# Shaping a nanobody against a DsrE family protein

The target is a DsrE family protein, or possibly one domain of it: MSSKLLVIIASGERETARTGLMYARNALRNGWMEDVKVVFFGPSESLVVEDDEVAGMARDVALAGESFACKAISDREGLSEGIGRLGVKVEYVGSIISNLIKDGYAPMVW

The starting binder is a nanobody of 114 residues: DVQLQESGGGLVQAGGSLRLSCAASGSTSSIIIMGWWRQAPGKEREFVARIRRGGRTGLADSVKGRFTISIDSAENTLALQMNRLKPEDTAVYYCFALNDDPYWGQGTQVTVSS

Modelled complex:
């Protein structure tokens, strides 16, 4: 069974995204998993820039572990600089997600 | 209230080595992660290496095989051994510590000439 986790935060629903980020932050800080990667992919990319609490949680997660956001969406929406300031890498995430799953990361989507 | 002081930065030729140190003081018993981030001019600060309580380490892909992170828990001193340095490694390197709050050092400049 995998002890490596891929947390995809897709939802633009504030409480859903917060819950996913809360879990990721706790898992990273408490060492519950061998590794935790976080990917922002979807409406969450606007939310993470625009909502101060979600932005703060994203920053906390990026400090404790590796985080990515989809470049295609963030560039299209003009969000890339704001996302980058949180410590989140703006990258084309399709291959990143696929390769992590192939490397044994268990995916969960919020 | 954790204080971090970096040392060991400087100018080095490509292919060379440097060892960065970071001395931690203050309320250090609650630290769960220590590490290094770097920032090149005009770029975002990026992750380089971290070490968790318990000794598990993580390195950025760009430095795997070249950099080694270690900690002397008796001295609360974090080290980053940087080998086979490249011009692309030129940046200000920041020591980082995390408990409930993040703590940053002042940064030390590493310049790799070709």
């Amino acid at each position: 069974m995998s002890s490596k986790l891929l947390v995809i935060i897709a939802s633009g629903e504030r409480e859903t995204a917060r819950t996913g980020l809360m879990y990721a932050r706790n898992a990273l800080r408490n060492g519950w998993m061998e590794d935790v990667k976080v990917v922002f992919f979807g409406p969450s990319e606007s939310l993470v820039v625009e909502d101060d609490e979600v932005a703060g949680m994203a920053r906390d997660v990026a400090l404790a572990g590796e985080s990515f956001a989809c470049k295609a969406i963030s560039d299209r929406e003009g969000l890339s600089e704001g996302i980058g300031r949180l410590g989140v890498k703006v990258e084309y995430v399709g291959s990143i997600i696929s390769n992590l799953i192939k490397d044994g990361y268990a995916p969960m989507v919020w | 209230d954790v204080q971090l002081q970096e040392s060991g930065g400087g100018l080095v030729q490509a292919g060379g080595s440097l060892r960065l140190s970071c001395a931690a003081s203050g309320s250090t018993s609650s630290i769960i992660i220590m590490g290094w981030w770097r920032q090149a001019p005009g770029k975002e600060r990026e992750f380089v290496a971290r070490i968790r309580r318990g000794g598990r380490t993580g390195l950025a892909d760009s430095v795997k095989g070249r950099f080694t992170i270690s900690i002397d828990s008796a001295e609360n001193t974090l080290a980053l051994q940087m080998n086979r340095l490249k011009p692309e490694d030129t940046a200000v390197y920041y020591c980082f510590a995390l408990n409930d709050d993040p703590y940053w050092g002042q940064g030390t400049q590493v310049t790799v000439s070709s």

The site of interest includes the target's helical residues Leu28 to Asn30 and Ala62 to Ala64, the loop residues Gly31, Met33, Glu34, Gly65 and Glu66, and Asp35 on a strand. Numbering runs sequentially along each chain, without an antibody scheme, and every change is made in the nanobody. All structures and outcomes here are computed predictions, and none comes from an experiment.

## The binding loops: CDR1, CDR2 and CDR3

The starting nanobody is our first working design. The modelling cannot place it reliably on the target, so none of its residues has known contacts.

What happens if Leu98 in CDR3 changes to Ile, which branches closer to the backbone? The design is inferior by the score. Its position remains uncertain, so contacts offer no explanation.

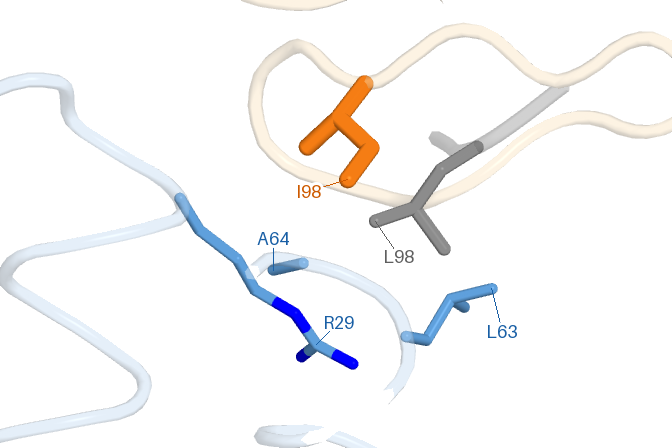
Leu98 to Ile near the target's Arg29, Leu63 and Ala64, with the old side chain gray, the new one orange and target residues blue. Dashes in these pictures mark polar contacts in a single prediction; the text follows the consensus of the predictions, so the two can differ.

How about Pro102 to Val, which frees the CDR3 backbone from proline's ring? This is predicted to impair binding. Again no dependable arrangement emerges, and Pro102 stays.

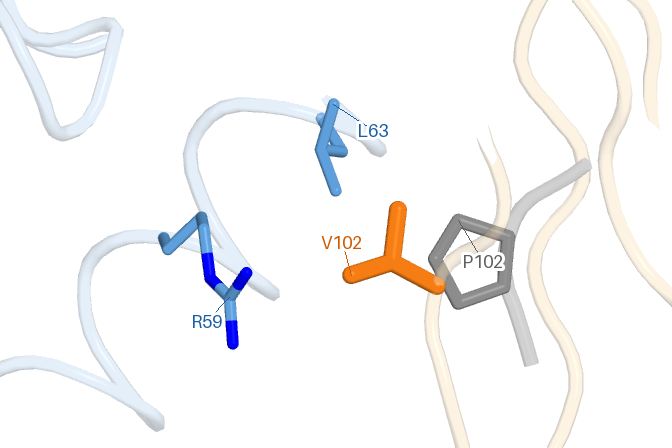
Pro102 to Val, with the target's Arg59 and Leu63.

Suppose we combine Arg50 to Tyr in CDR2 with Phe96 to Met and Asp100 to Ser in CDR3? Affinity is expected to fall. The nanobody is still unplaced, and we cannot divide the blame among the changes.

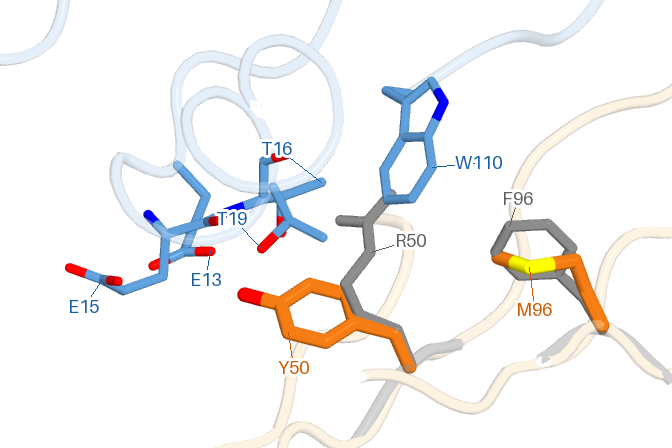
Arg50 to Tyr and Phe96 to Met, with the old binder laid onto the new pose, near the target's Glu13, Glu15, Thr16, Thr19 and Trp110.

What does Ile32 to Val do, trimming one carbon from a CDR1 side chain? By the score, the design is inferior, with no trustworthy interface to show why.

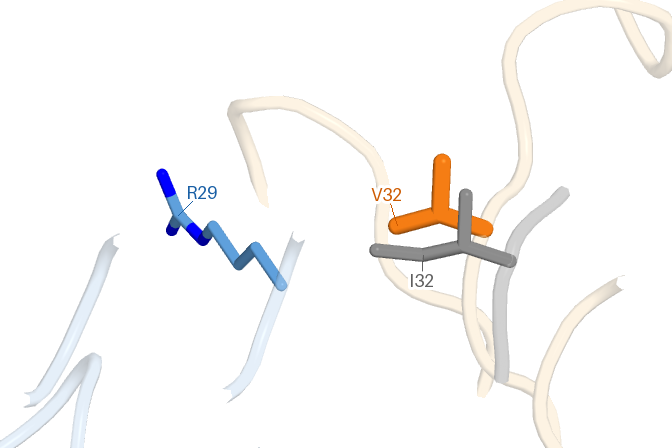
Ile32 to Val beside the target's Arg29.

And Asp100 to Leu, trading a negative charge for a hydrophobic group? The change is predicted to impair binding, and the docking is still unresolved.

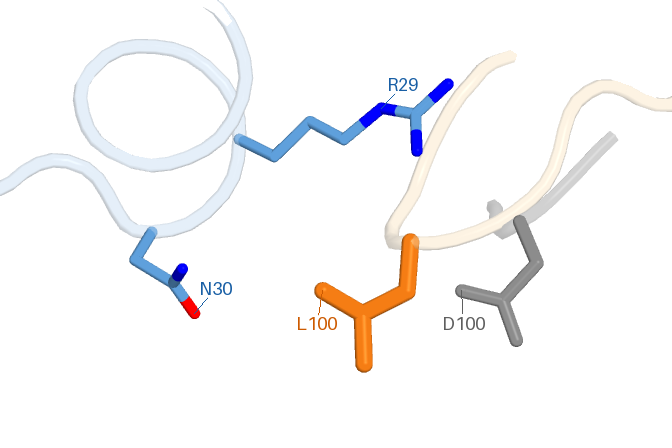
Asp100 to Leu, with the target's Arg29 and Asn30.

What of Arg50 to Tyr on its own, an aromatic ring in place of a positive charge? It is expected to reduce affinity. No reliable contacts appear, and the starting sequence remains the working design.

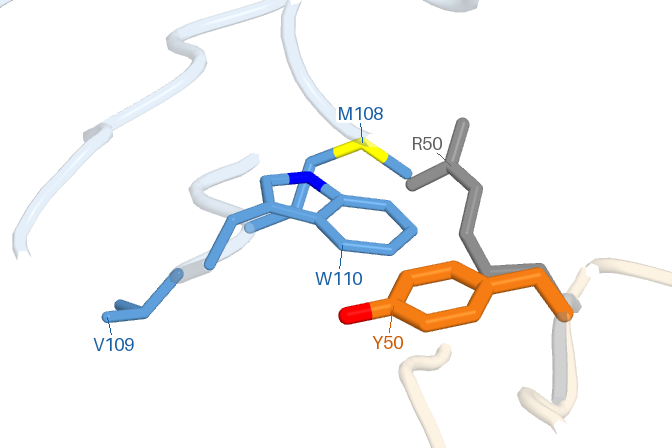
Arg50 to Tyr, with the old binder laid onto the new pose, near the target's Met108, Val109 and Trp110.

Now, what if Ile32 to Val comes together with Arg56 to Phe in CDR2 and Asn99 to Asp in CDR3? This design is far superior by the score and becomes the working design. At last the nanobody has a well-defined position. Phe56 lies against the target's Gly31, Met33 and Glu34, Val32 rests on the target's Arg29, and Asp99 only grazes that arginine. A flat ring plausibly suits the loop around glycine, where the backbone is exposed, but this design alone cannot assign the credit.

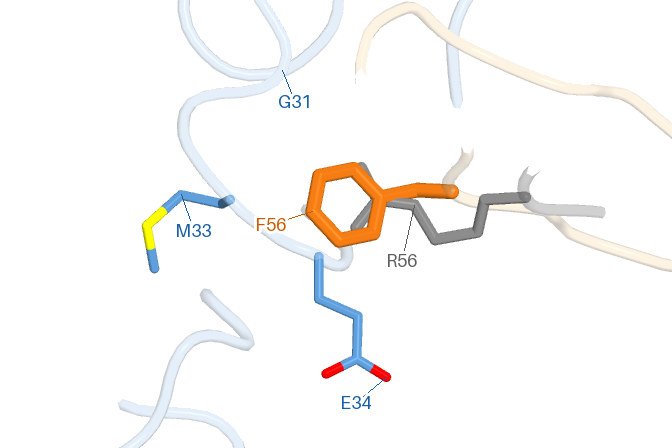
Arg56 to Phe, with the target's Gly31, Met33 and Glu34.

## The rim around the target's Arg29 and Gly31

The nanobody's Asp100 now forms a salt bridge with the target's Arg29. What follows from Asp100 to Glu, the same charge on a longer arm? Predicted binding is essentially unchanged, and we keep Asp100. Glu100 makes only glancing contact with Arg29, which suggests that the salt bridge contributes little.

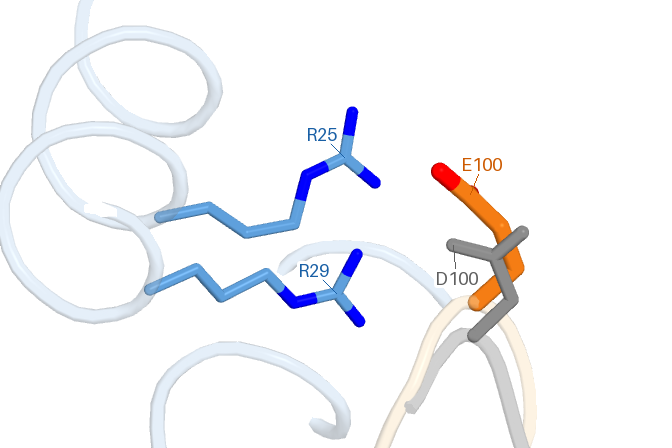
Asp100 to Glu, with the target's Arg25 and Arg29.

Gly54 in CDR2 has no consistent contact with the target. What does Gly54 to Lys bring? It is predicted to improve binding, and it joins the working design. Lys54 settles against the target's Gly31, so the gain probably comes from covering a little more of the loop that Phe56 already touches.

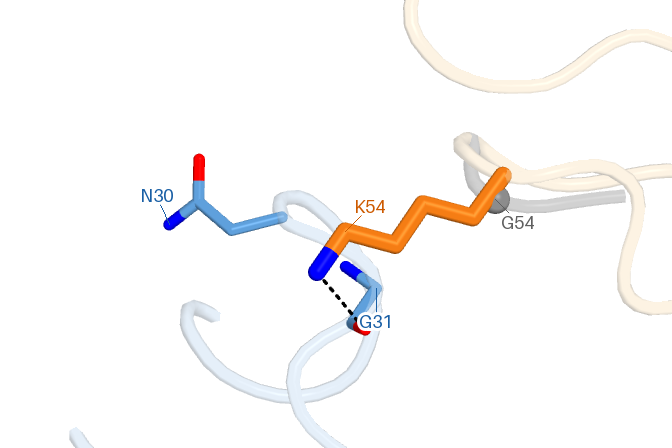
Gly54 to Lys, with the target's Asn30 and Gly31.

## Nanobody positions 50, 56 and 96

Arg50 lies against the target's Ala64 and Gly65 and hydrogen-bonds to the backbone of Ala64. What happens when Arg50 to Asp reverses the charge? Affinity is expected to drop sharply. Asp50 hardly reaches Ala64. The nanobody's Arg52 gains a salt bridge with the target's Asp35 but loses its hydrogen bonds to the backbone of Leu28 and Met33. Aspartate is short and cannot donate a hydrogen bond to a backbone carbonyl, which likely explains part of the loss.

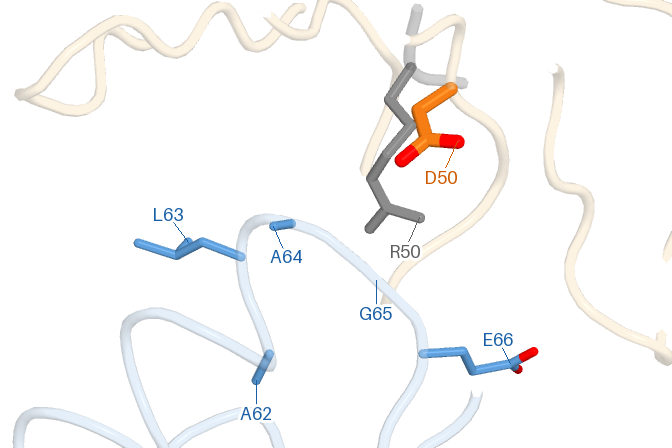
Arg50 to Asp, with the target's residues Ala62 to Glu66.

Phe56 covers the target's Gly31, Met33 and Glu34. How does Phe56 to Val, hydrophobic but smaller, compare? It is far inferior by the score, and the nanobody can no longer be placed with confidence. This single change shows that the ring matters, presumably because valine cannot span the same surface.

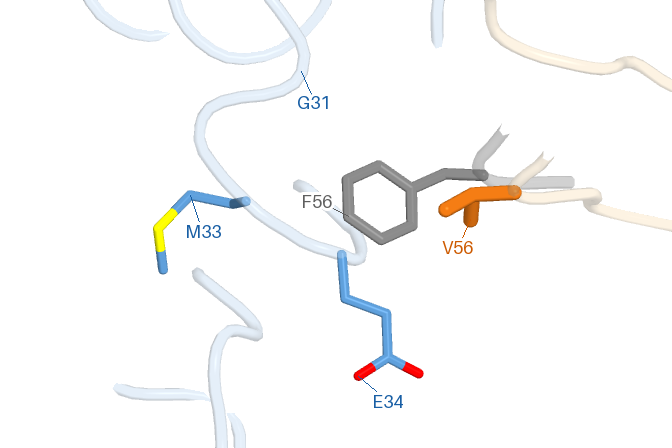
Phe56 to Val, with the target's Gly31, Met33 and Glu34.

Return to Arg50, with its hold on the target's Ala64 and Gly65. What about Arg50 to Lys, which keeps the charge? This is predicted to impair binding severely. The docking becomes uncertain, so positive charge alone is not enough. Arginine's reach and its flat, hydrogen-bonding guanidinium group seem to be what the site needs.

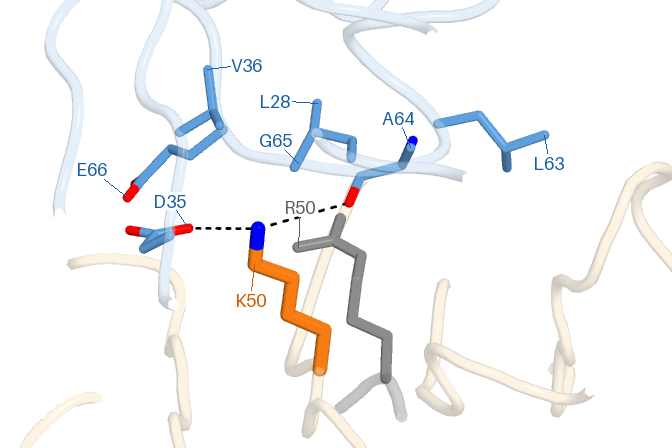
Arg50 to Lys, with the target's Leu28, Asp35, Ala64 and Gly65.

Phe96 in CDR3 presses on the target's Leu63. What is the effect of Phe96 to Thr? It is expected to reduce affinity greatly, and the defined binding position is lost. A small polar residue probably leaves the leucine poorly covered, and it may also weaken the support for CDR3. The working design is still the one that introduced Lys54.

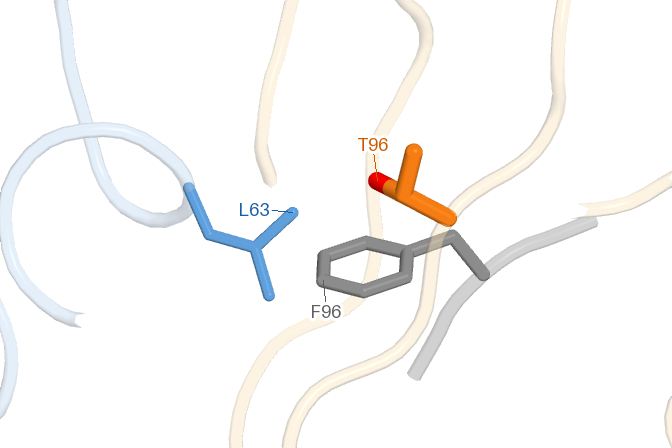
Phe96 to Thr beside the target's Leu63.

## The surfaces facing the target's Leu28 and Leu63

Arg52 in CDR2 rests on the target's Leu28 and hydrogen-bonds to the backbone of Leu28, Met33 and Glu34, while Phe96 and Pro102 both contact Leu63. What if we make Arg52 to Ser, Phe96 to Ser and Pro102 to Ala together? By the score, the result is far inferior. Neither serine keeps a steady contact, and Ala102 just brushes Leu63. The nanobody shifts, bringing its Ile33 onto Leu28 and its Trp37 onto Ala62 and Leu63, while its Arg50 stops packing against Ala64 and Gly65 and its Arg53 leaves Asn30. Stripping bulk from around both leucines is the likely cause, though no one change is isolated.

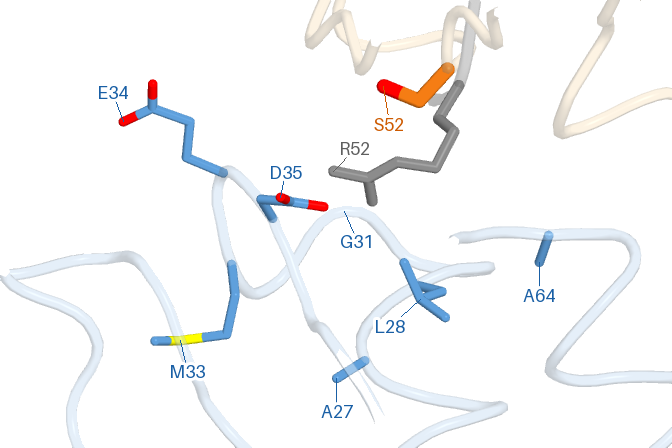
Arg52 to Ser, with the target's Leu28, Gly31, Met33, Glu34 and Asp35.

Start again from those same Arg52 and Pro102 contacts, with the nanobody's Arg53 against the target's Asn30. What comes of Arg52 to Val, Arg53 to Asn and Pro102 to Val? Expected affinity stays about level, and the changes are not kept. Val52 still touches Leu28, Val102 still touches Leu63, and Asn53 finds no regular partner. As the nanobody shifts, Arg50 leaves Gly65, but the framework joins in: Trp37 packs against Leu63 and hydrogen-bonds to its backbone, and Phe47 meets Ala64. These gains may offset the lost hydrogen bonds of Arg52, which evidently can be spared in this setting.

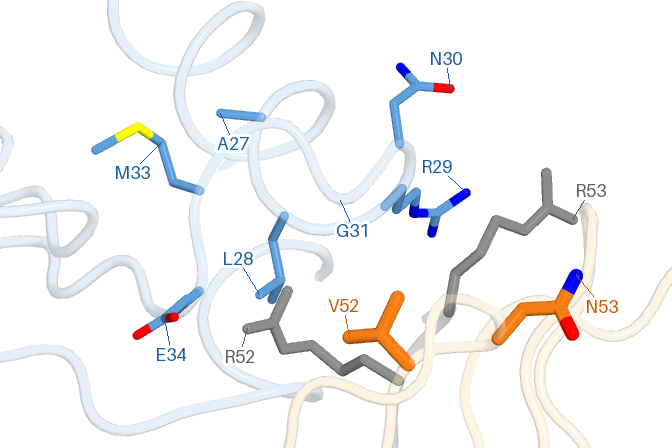
Arg52 to Val and Arg53 to Asn, with the target's residues Ala27 to Gly31, Met33 and Glu34.

Val32 sits on the target's Arg29, Arg52 on Leu28 with its backbone hydrogen bonds, and Leu98 on Leu63. How do Val32 to Ile, Arg52 to Thr and Leu98 to Ile fare together? They are predicted to improve binding, and all enter the working design. Ile32, Thr52 and Ile98 keep those respective packing partners. The nanobody shifts so that its Ile33 reaches Leu28 and Arg29 and its Trp37 hydrogen-bonds to the Leu63 backbone, while Arg50 leaves Gly65 and Arg53 leaves Asn30. A compact residue at 52 may let the surfaces fit more closely, but the credit belongs to the combination. Recall that Leu98 to Ile alone was unfavorable in the starting sequence, so context may matter.

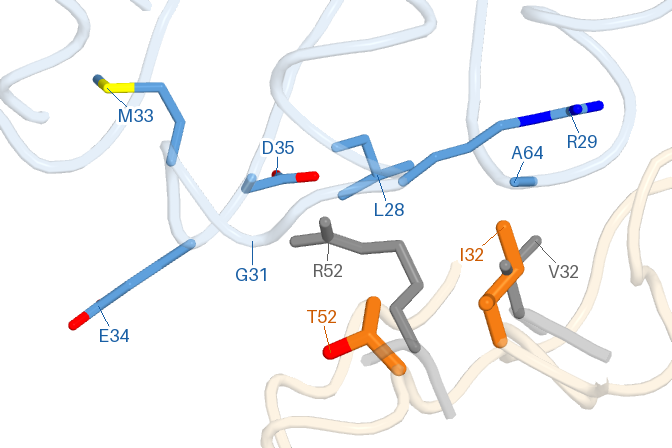
Arg52 to Thr and Val32 to Ile, with the target's Leu28, Arg29, Gly31, Met33 and Glu34.

The nanobody's Ile33 now contacts the target's Leu28, Arg29 and Ala64. Arg50 packs against Leu28 and Ala64, hydrogen-bonds to the Ala64 backbone and forms a salt bridge with Asp35, while Asp100 only skims Arg29. What do Ile33 to Phe, Arg50 to Leu and Asp100 to Ser do? They are expected to reduce affinity sharply, and no reliable placement survives. Leucine cannot make arginine's polar bonds, and phenylalanine may crowd position 33, but we cannot separate these effects.

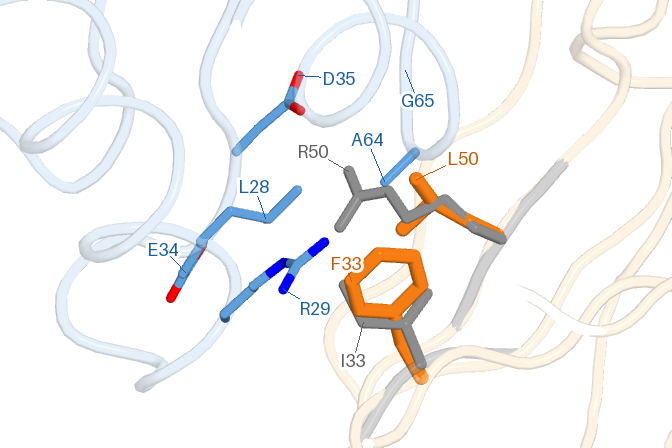
Arg50 to Leu and Ile33 to Phe, with the variant laid onto the earlier design's pose, near the target's Leu28, Arg29, Asp35 and Ala64.

Asp101 in CDR3 makes no lasting contact with the target. Does Asp101 to Asn, which removes its charge, matter? The design is about equal by the score, so Asp101 stays. Asn101 also lacks a steady partner, which fits a position outside the interface.

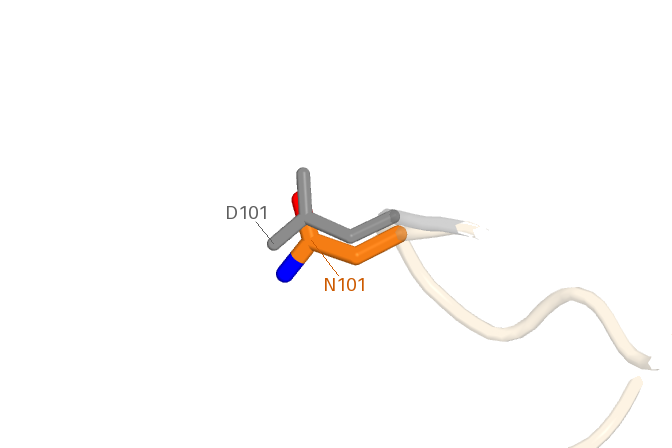
Asp101 to Asn, with no target residue close enough to be drawn.

## What this target wants

The best design overall is the one that brought in Thr52 and Ile98, and it also differs from the start at Lys54, Phe56 and Asp99: DVQLQESGGGLVQAGGSLRLSCAASGSTSSIIIMGWWRQAPGKEREFVARITRKGFTGLADSVKGRFTISIDSAENTLALQMNRLKPEDTAVYYCFAIDDDPYWGQGTQVTVSS

It is far superior to the starting nanobody by the score, and its interface is predicted with confidence.

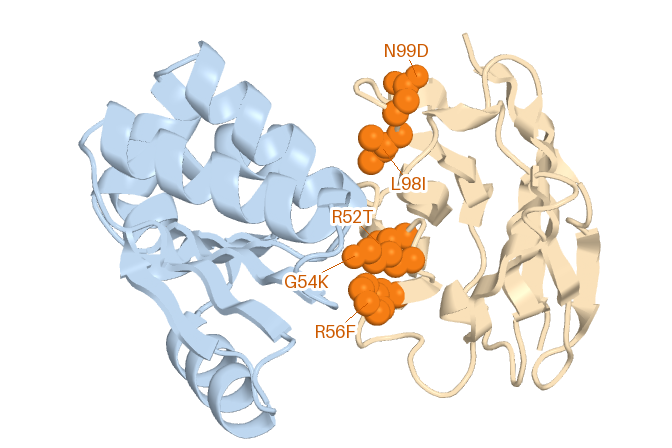
The whole final complex, with the target pale blue, the binder pale orange and the side chains that differ from the start as orange spheres.

The predictions favor a hydrophobic cluster around the target's Leu63, made of the nanobody's Phe96, Ile98, Pro102, Trp37 and Trp104, with Trp37 also hydrogen-bonding to the backbone. Beside it, framework Phe47 covers the target's Ala64 to Glu66, and Ala60 touches Glu66. They favor arginine at nanobody position 50, linking the target's Asp35 to the Ala64 backbone. Against the target's Gly31 loop they favor an aromatic ring at 56 and lysine at 54, which in the final model also hydrogen-bonds to the Gly31 backbone. Compact branched side chains, Ile32, Ile33 and Thr52, cover the target's Leu28 and Arg29, although their support comes mostly from combined changes.

The exact fit of the acid at nanobody position 100 and the charge at 101 appear to matter little. What the predictions warn against is shrinking Phe56, putting a small polar residue in place of Phe96, or replacing Arg50, even with lysine.